# Reading a nanobody's interface with an HPt domain-containing protein

The starting design is a 126-residue nanobody that rests all three of its CDR loops on a mostly helical surface of its target, an HPt domain-containing protein from Pseudomonadota. Every structure here, and every gain, loss or neutral effect, is a computational estimate rather than a measurement.

Target sequence: METKPSTVPMDLPALREMLGGSDDLVGIILGKFRPEIEADISQLQVLVETDDIDAEAVRSLAHRLKGSCSNTKTLPMAEIAQALQFSMAGGDLVTAKPLVEALVTERARLEEYLSQQGY

Starting nanobody: EVQLVESGGGLVQPGGSLRLSCAASGFYFFSIAAIHWVRRAPGKGEELVARIDLLLDDTYYADSVKGRFTISADISKNTAYLQMNSLRVEDTAVYYCARGYPVSPGGPGIGPIQHWGQGTLVTVSS

Predicted complex (target, then binder):
């Protein structure tokens, strides 16, 4: 379902402009960003697969993920991470698994998009 | 920029019906949300009328409107609705649509709200 003028997972033109138009810097940033979010989402999956979810651990990691996504113009994922962060801050543990599943799905969409863009 | 635009308010006689709409734009995931209808009667505070949690597929209604009001959503149109039947004079209020983060099922509380609409006036009068 589309809810925006664009449904691309990352606004690469905006990221490039923010980095002064440097393709080299975009490459460097993506080289750090992609492994970091993979690790963060993998850890979130571990955290929510237990009967006793540590809401603060999930909130803190979601906050970090939201920041990384915002800084790289990865705004659809940032929106999911923000929802997870706020739900955990309110103690709403029922939302944890569905939101982490949404993060996994969005990451797959992002990886496909970046591959299509030559990264 | 996220916007919520309410419509469908107006003047109606007791016993009548209205359908309010809340059209949402400017966000990526309509279904990762809880949509609220909140009303404010003259000289009174806010009352949560209904909530639909689109992630958890759960609804809440205030006791004052149960059986008369129905909240729903059309995800393909990014729109939530409040069907109001058997309207009473005490339903007179400004009705606001509000979008918040998904919340646990059940309670009458309003969770953190990301965005509010402008409100639409409903007047129930003879």
């Amino acid at each position: 379902m589309e809810t925006k003028p664009s449904t691309v997972p990352m606004d690469l033109p905006a990221l490039r402009e923010m980095l002064g138009g440097s393709d080299d810097l975009v490459g460097i940033i993506l080289g750090k960003f992609r492994p970091e979010i993979e690790a963060d989402i993998s850890q979130l999956q571990v955290l929510v697969e237990t009967d006793d979810i540590d809401a603060e651990a999930v909130r803190s990691l979601a906050h970090r993920l939201k920041g990384s996504c915002s800084n790289t113009k990865t705004l659809p994922m940032a929106e999911i991470a923000q929802a997870l962060q706020f739900s955990m801050a309110g103690g709403d543990l029922v939302t944890a698994k569905p939101l982490v599943e949404a993060l996994v799905t969005e990451r797959a969409r992002l990886e496909e998009y970046l591959s299509q863009q030559g990264y | 920029e996220v916007q919520l635009v309410e419509s469908g308010g107006g003047l109606v006689q007791p016993g009548g019906s209205l359908r309010l709409s809340c059209a949402a734009s400017g966000f990526y995931f309509f279904s990762i949300a809880a949509i609220h209808w909140v009303r404010r009667a003259p000289g009174k505070g806010e009352e949560l009328v209904a909530r639909i949690d689109l992630l958890l597929d759960d609804t809440y209604y205030a006791d004052s409107v149960k059986g008369r009001f129905t909240i729903s959503a059309d995800i393909s149109k990014n729109t939530a609705y409040l069907q109001m039947n058997s309207l009473r004079v005490e339903d007179t209020a400004v009705y606001y649509c509000a979008r918040g983060y998904p919340v646990s099922p059940g309670g009458p509380g309003i969770g953190p709200i990301q965005h509010w609409g402008q409100g639409t006036l409903v007047t129930v009068s003879s």

Numbering is sequential along each chain, not by an antibody scheme. The binder's CDR1 lies against target Leu75, Pro76, Glu79 and Ile80, while CDR2 covers target Val94, Thr95, Pro98 and Leu99. CDR3 reaches from target Gln82 to the loop residue Asp92. Each round mutates the parent sequence, meaning the best design so far.

## The CDR1 loop

Round 1. Binder Phe27 only grazes target Lys4 and Glu79. Is Phe27Asn favourable or unfavourable for binding?

Prediction: Strongly unfavourable, and the parent sequence stays. The variant has no reliable pose. Such faint contacts hardly explain the loss; the ring may instead support the shape of CDR1.

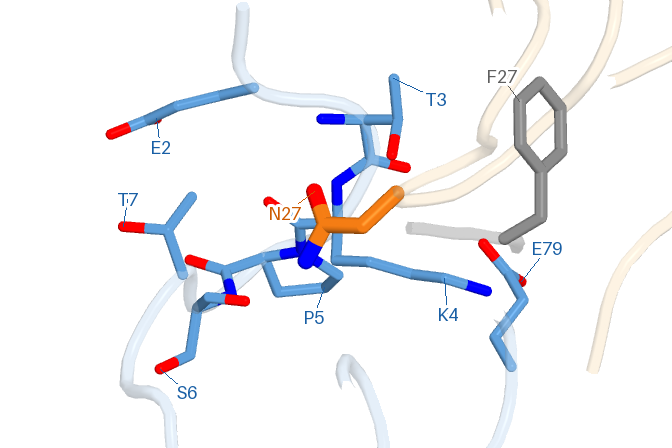
Phe27Asn overlaid on the parent pose, with the old side chain gray, the new one orange and target residues, including Lys4 and Glu79, blue. Each close-up shows one of several predicted models, with close polar atoms joined by dashes; the description keeps to bonds found in a majority of the models.

Round 2. Binder Gly26 makes no lasting contact with the target. Is complex formation favoured or disfavoured by Gly26Thr?

Prediction: Heavily disfavoured, so glycine remains. Again the binder cannot be placed with confidence. Glycine allows backbone angles that branched threonine resists, and the loop may need them.

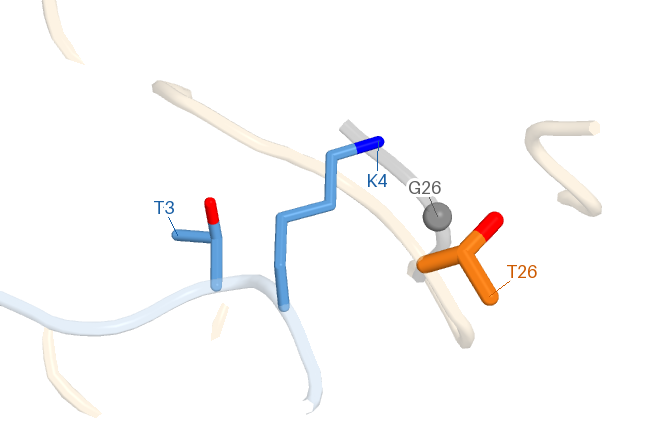
Gly26Thr overlaid on the parent pose, near target Thr3 and Lys4.

Round 3. Binder Phe29 rests on target Pro76, Glu79 and Ile80, with a backbone hydrogen bond to Glu79; binder Pro105 has no steady partner. Is it true or false that Phe29Tyr/Pro105Gly strengthens binding?

Prediction: True, modelled binding improves greatly, and this becomes the parent sequence. Tyr29 keeps the backbone bond, packs against target Lys4, Pro76, Ile80 and Glu106, and hydrogen-bonds to Glu106. Gly105 finds no partner, but binder Ser104 now touches target Val94. The added hydroxyl and a more flexible CDR3 could both contribute.

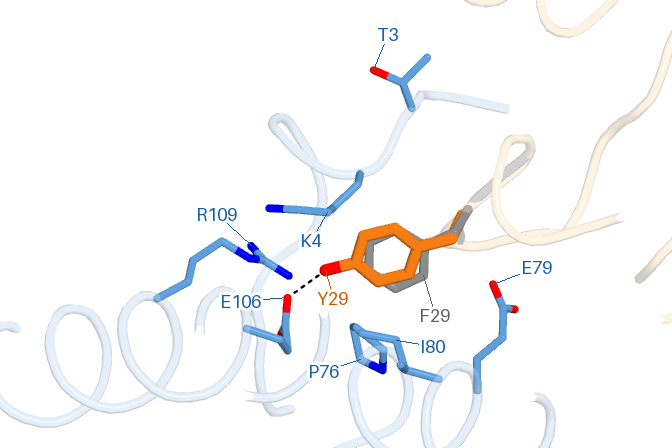
Phe29Tyr among target Lys4, Pro76, Glu79, Ile80 and Glu106.

## CDR3 and its neighbouring loops

Round 4. Binder Ser104 hydrogen-bonds to target Asp92 through both backbone and side chain, and touches Val94. What is the expected affinity change for Ser104Ala?

Prediction: A decrease, so serine stays. Alanine preserves the backbone bond and the Val94 contact, which points to the missing hydroxyl bond with the Asp92 carboxylate as the cost.

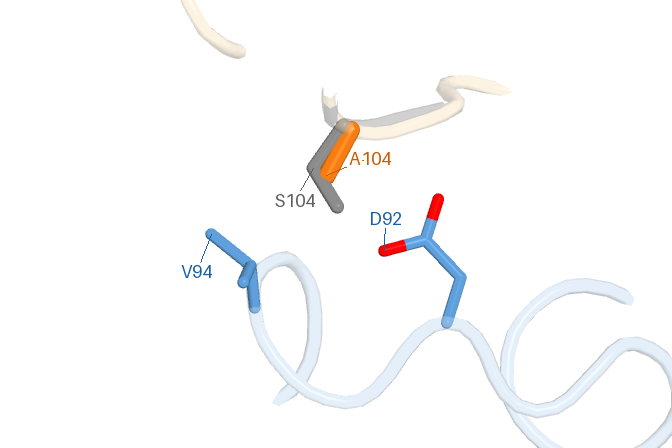
Ser104Ala beside target Asp92 and Val94.

Round 5. Neither Asp53 nor Gly100 of the binder steadily touches the target. Does Asp53Asn/Gly100Ser bind more tightly than the parent sequence?

Prediction: Yes, it is computed to bind more tightly, and both mutations are carried forward. Neither new residue engages the target, but binder Val103 settles onto target Phe86, while binder Pro102 loses its backbone bond to target Ser87. An adjusted CDR3 or the removal of a negative charge may be responsible.

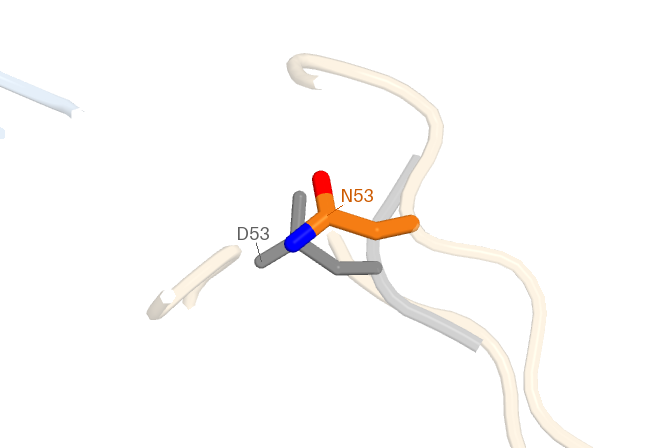
Asp53Asn, with no target residue near enough to draw.

Round 6. Binder Tyr28 lies on target Leu75, Pro76 and Glu79, and binder Ser104 bonds to target Asp92. Is Tyr28Thr/Ser104Pro a stronger binder?

Prediction: No, it is expected to be far weaker and is dropped. Thr28 hydrogen-bonds to target Ser6 and Glu79 but leaves Leu75. Pro104 touches target Asp92 and Val94, yet has neither a hydroxyl nor a backbone NH to donate. The new bonds apparently cannot repay the losses at the two sites.

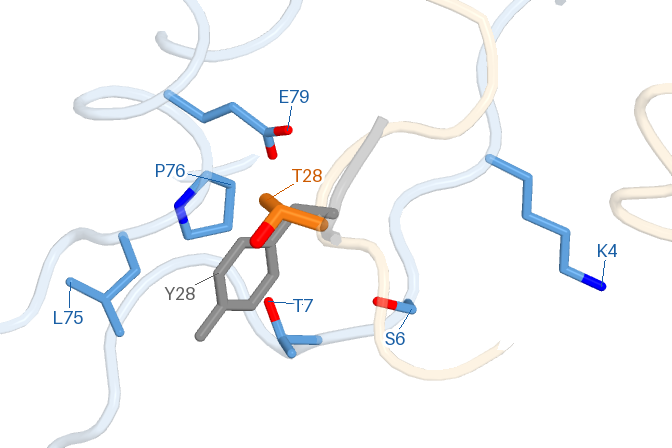
Tyr28Thr with target Ser6, Leu75, Pro76 and Glu79.

## Around target Gln82 and Phe86

Round 7. Binder Tyr101 packs along target Gln82, Ala83 and Phe86 and hydrogen-bonds to Gln82; binder Val103 also meets Phe86. Is Tyr101Arg/Val103Ile favourable or unfavourable for binding?

Prediction: Unfavourable, and the parent sequence stands. Arg101 retains only Phe86, and Ile103 merely brushes target Asp92, although binder Ile32 gains target Leu99. This uncharged patch probably suits a flat ring better than a flexible cation, but either mutation could contribute.

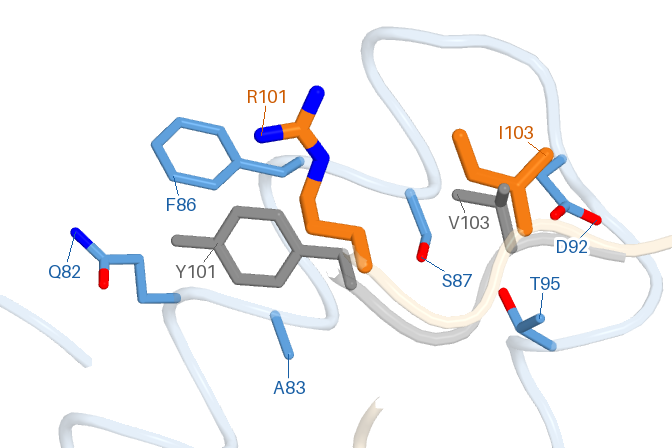
Tyr101Arg/Val103Ile near target Gln82, Ala83, Phe86 and Asp92.

Round 8. Binder Tyr101 and Val103 share target Phe86, with the tyrosine also holding Gln82 and Ala83. Does Tyr101Lys/Val103Asn favour or disfavour complex formation?

Prediction: Formation is strongly disfavoured, and neither mutation is kept. Lys101 touches only Phe86, Asn103 lies against target Asp92, and binder Ile32 again reaches target Leu99. Two polar replacements likely give the Phe86 ring poorer hydrophobic cover.

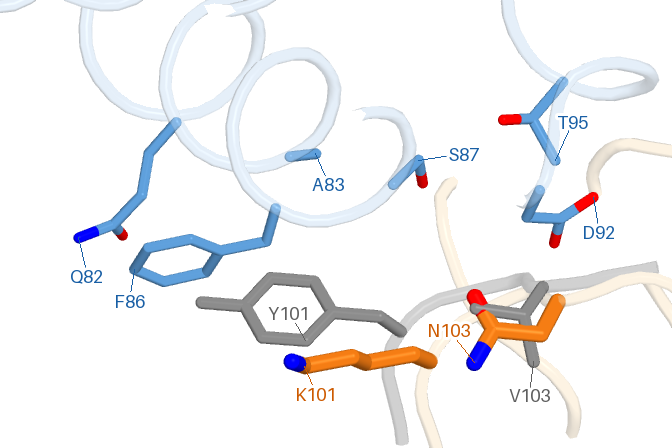
Tyr101Lys/Val103Asn near target Gln82, Ala83, Phe86 and Asp92.

Round 9. Binder Tyr28 covers target Leu75, Pro76 and Glu79, while binder Tyr101 covers target Gln82, Ala83 and Phe86. Is it true that Tyr28Trp/Tyr101Met strengthens binding?

Prediction: False; modelled binding gets much weaker, so both tyrosines stay. The replacements keep the same packing partners, but methionine cannot reproduce the hydrogen bond to Gln82. That loss may matter, as may the fit of the bulkier tryptophan.

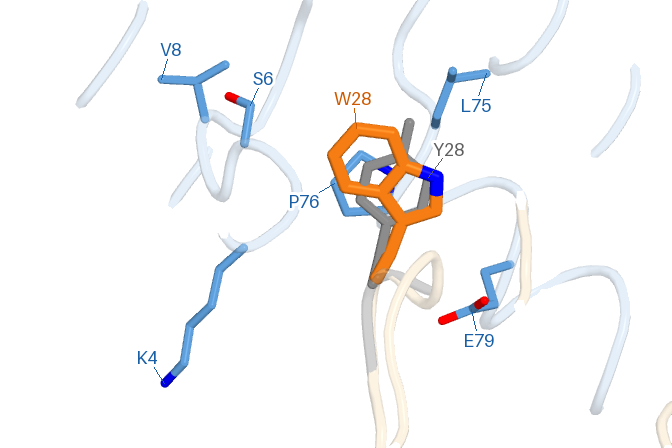
Tyr28Trp with target Leu75, Pro76 and Glu79.

## Along CDR3 and across to CDR1

Round 10. Binder Ile110, further along CDR3, has no regular target contact. What affinity change is expected from Ile110Leu?

Prediction: None to speak of, and the parent sequence is retained. Leucine makes no steady contact either, so exchanging these similar hydrophobic side chains probably leaves the interface undisturbed.

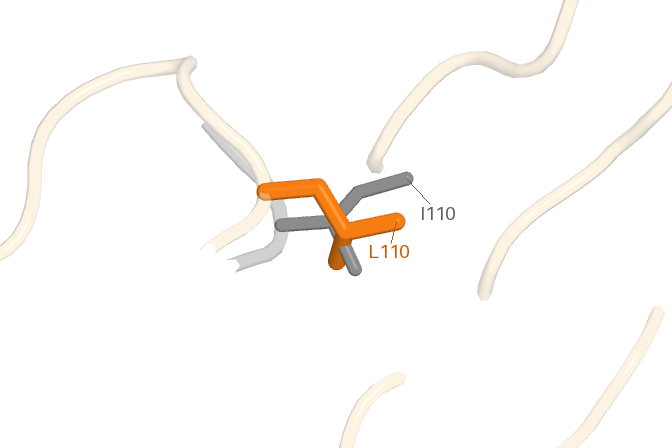
Ile110Leu, with no target residue close enough to show.

Round 11. The hydroxyls of binder Tyr29 and Ser104 bond to target Glu106 and Asp92, respectively. Does Tyr29Phe/Ser104Gly hold the target more tightly than the parent sequence does?

Prediction: No; computed binding is weaker, and the pair is set aside. Phe29 still sits on target Pro76 and Ile80 but loses Glu106. Gly104 keeps only its backbone bond to Asp92. Both mutations remove a hydroxyl from an acidic partner, a plausible cost that cannot be divided between them here.

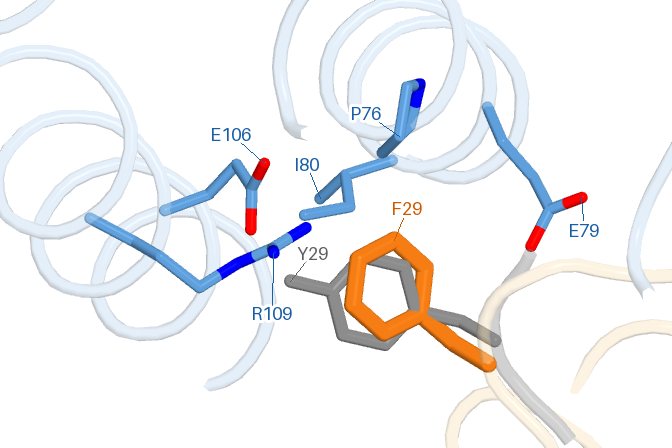
Tyr29Phe among target Pro76, Glu79, Ile80 and Glu106.

Round 12. Binder Tyr101 hydrogen-bonds to target Gln82, and binder Ser104 to target Asp92. Does Tyr101Phe/Ser104Pro make a stronger binder?

Prediction: No, a much weaker one is expected, and it is discarded. Phe101 keeps the ring's packing partners and Pro104 touches target Asp92 and Val94, but the hydrogen bonds vanish and the binder shifts. Packing alone seems insufficient to hold CDR3 in place.

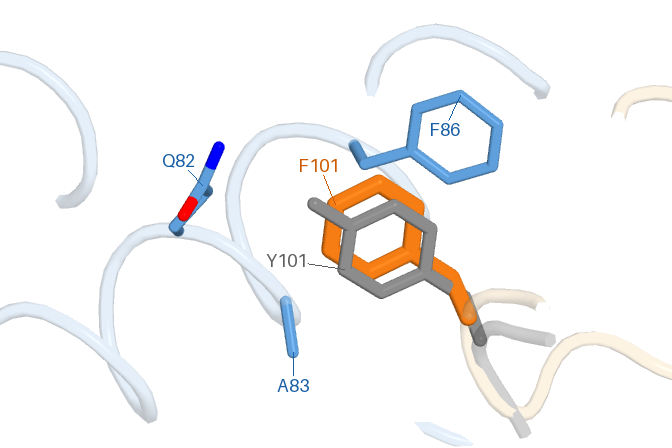
Tyr101Phe against target Gln82, Ala83 and Phe86.

Round 13. Binder Tyr28 leans on target Leu75, Pro76 and Glu79, and binder Tyr101 on target Gln82, Ala83 and Phe86. Would Tyr28Arg/Tyr101Ser be favourable or unfavourable?

Prediction: Very unfavourable, leaving the parent sequence unchanged. No trustworthy pose emerges, so new contacts cannot be described. Taking an aromatic ring from two loops at once probably removes too much packing surface.

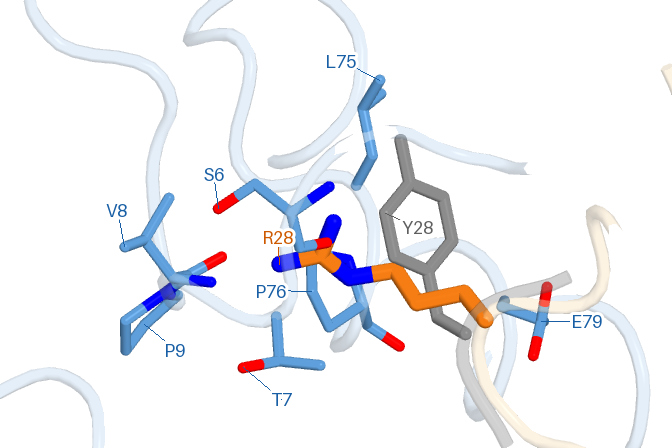
Tyr28Arg overlaid on the parent pose, near target Leu75, Pro76 and Glu79.

Round 14. Binder Tyr28 contacts target Leu75, Pro76 and Glu79; binder Ser104 contacts target Asp92 and Val94. Is the complex favoured or disfavoured by Tyr28Thr/Ser104Gly?

Prediction: Greatly disfavoured, and the variant goes no further. Thr28 gains target Thr7 and a side-chain bond to Glu79 but gives up Leu75. Gly104 loses Val94 and the hydroxyl bond to Asp92. As in round 6, new polar contacts appear not to offset the missing ring and serine.

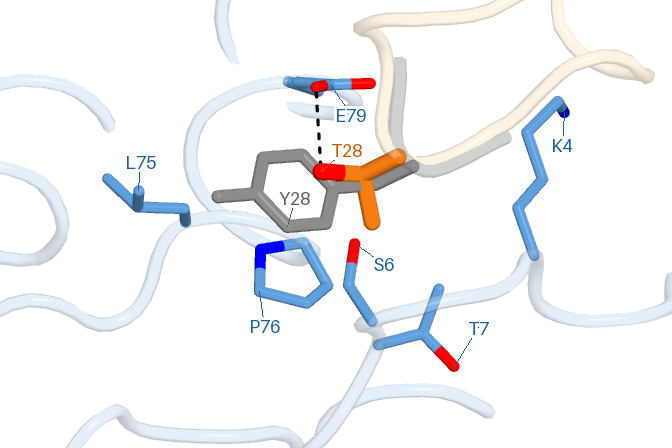
Tyr28Thr with target Thr7, Leu75, Pro76 and Glu79.

## The CDR2 flank and the patch near target Ile80

Round 15. Binder Asp58, in CDR2, has no consistent target partner. Does Asp58Thr bind more tightly than the parent sequence?

Prediction: Yes, modelled binding is tighter, and Thr58 joins the parent sequence. It has no steady partner either, so contacts do not explain the gain. Shedding negative charge might help against a site bearing several acidic residues, or the loop may simply prefer threonine.

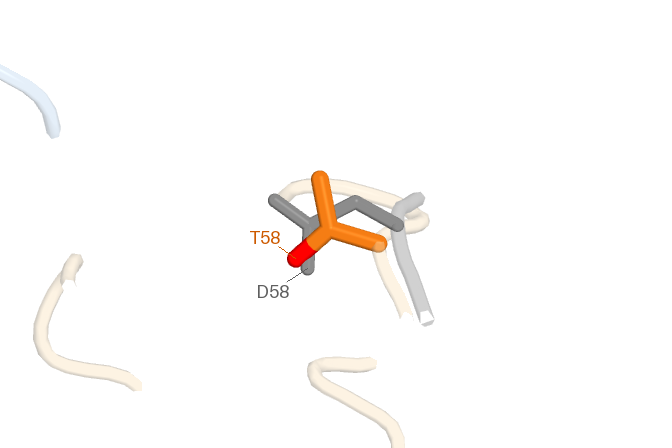
Asp58Thr, with no target residue within drawing range.

Round 16. Binder Tyr29 packs against target Pro76 and Ile80 and bonds to Glu106; binder Ile32 also rests on Ile80. Is it true or false that Tyr29Arg/Ile32Thr strengthens binding?

Prediction: False; computed binding falls sharply, and both mutations are rejected. Arg29 forms a salt bridge with Glu106 but approaches the like charge of target Arg109, while Thr32 only skims Ile80 and Ala102. The pose moves, pairing binder Arg99 with target Glu79 and breaking binder Tyr28's backbone bond to it. Salt bridges seem a poor exchange for the hydrophobic cover over Ile80.

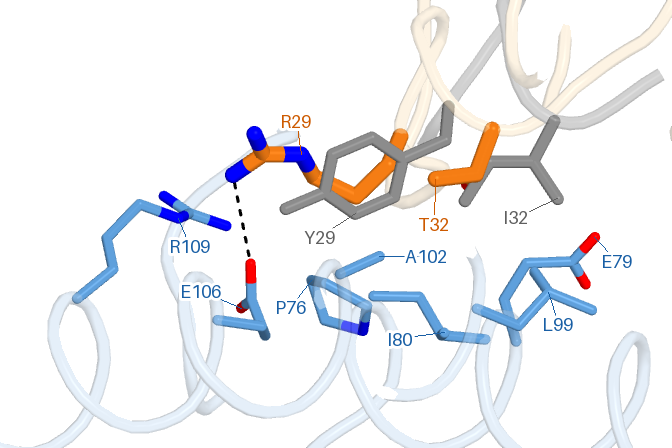
Tyr29Arg/Ile32Thr near target Ile80, Ala102, Glu106 and Arg109.

Round 17. Binder Tyr28 and Tyr29 together span target Leu75, Pro76, Glu79, Ile80 and Glu106. Is Tyr28Trp/Tyr29Arg a stronger binder?

Prediction: No, it is modelled as far weaker, and the tyrosines remain. Most contacts survive, Trp28 adds target Ser6, and Arg29 forms a salt bridge with Glu106. These contacts do not account for so large a loss; the tyrosines may simply fit the surface better.

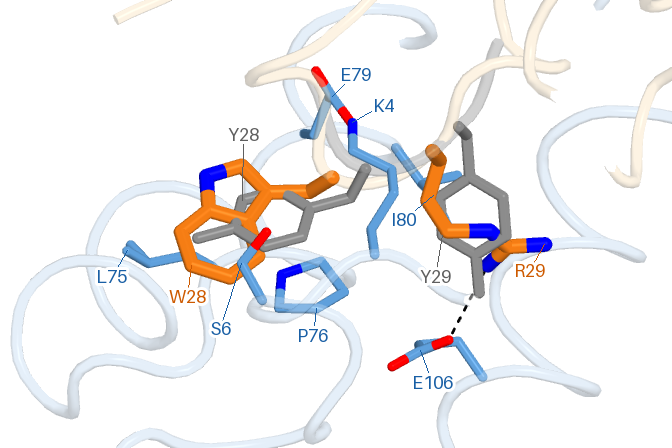
Tyr28Trp/Tyr29Arg with target Ser6, Leu75, Pro76, Glu79, Ile80 and Glu106.

Round 18. Binder Thr58 has no settled target contact, while binder Ser104 bonds to target Asp92 and touches Val94. What is the expected affinity change for Thr58Ile/Ser104Ala?

Prediction: A decrease, so the parent sequence holds. Ile58 finds no partner, and Ala104 loses the side-chain bond to Asp92. Binder Pro102 gains target Leu99, but binder Leu56 and Val103 release target Thr95 and Phe86, respectively. Ser104Ala alone is unfavourable in round 4, so it could explain this result.

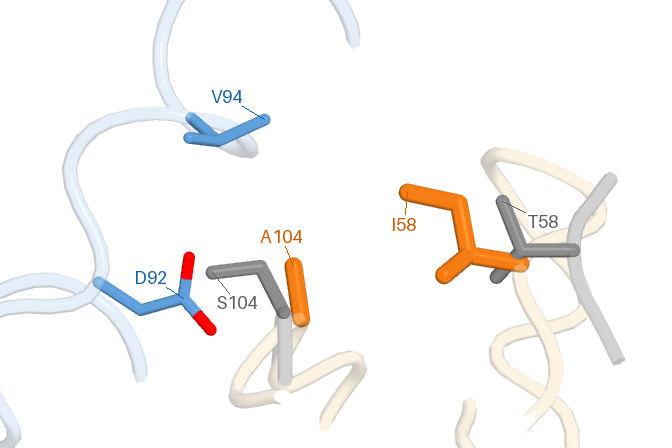
Thr58Ile/Ser104Ala, with target Asp92 and Val94.

## The whole interface

The best design overall carries Phe29Tyr/Asp53Asn/Asp58Thr/Gly100Ser/Pro105Gly. It is predicted to bind far better than the starting design, with a confidently modelled interface.

Final nanobody: EVQLVESGGGLVQPGGSLRLSCAASGFYYFSIAAIHWVRRAPGKGEELVARINLLLDTTYYADSVKGRFTISADISKNTAYLQMNSLRVEDTAVYYCARSYPVSGGGPGIGPIQHWGQGTLVTVSS

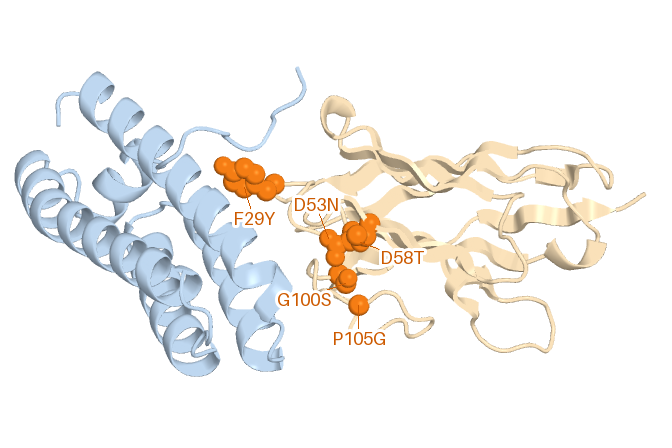
The final complex, with the target pale blue, the binder pale orange and side chains that differ from the start as orange spheres.

What does this target want from a binder? The predictions favour aromatic packing on its helices, combined with hydroxyls that reach polar partners. Binder Tyr28 and Tyr29 cover target Leu75, Pro76 and Ile80 and bond through their backbones to Glu79, with Tyr29 also bonding to Glu106. Binder Tyr101 lies over target Ala83 and Phe86 and bonds to Gln82. Binder Ser104 offers a small hydroxyl side chain and a backbone bond to target Asp92. The serine's value is tested on its own, whereas the evidence for the tyrosines comes from paired mutations.

Aliphatic binder residues complete the modelled interface: Ile32 on target Ile80, Val103 on target Phe86, and Leu55 and Leu56 across target Val94, Thr95, Pro98 and Leu99. Outside the direct contacts, the predictions favour keeping binder Gly26 and Phe27, and prefer neutral threonine to aspartate at 58, with a possible similar benefit from asparagine at 53.

They disfavour designs that trade the interface tyrosines for charged, smaller or bulkier residues, or put alanine, glycine or proline at binder position 104. An added salt bridge or hydrogen bond is not expected to help when the change that brings it disturbs this fit.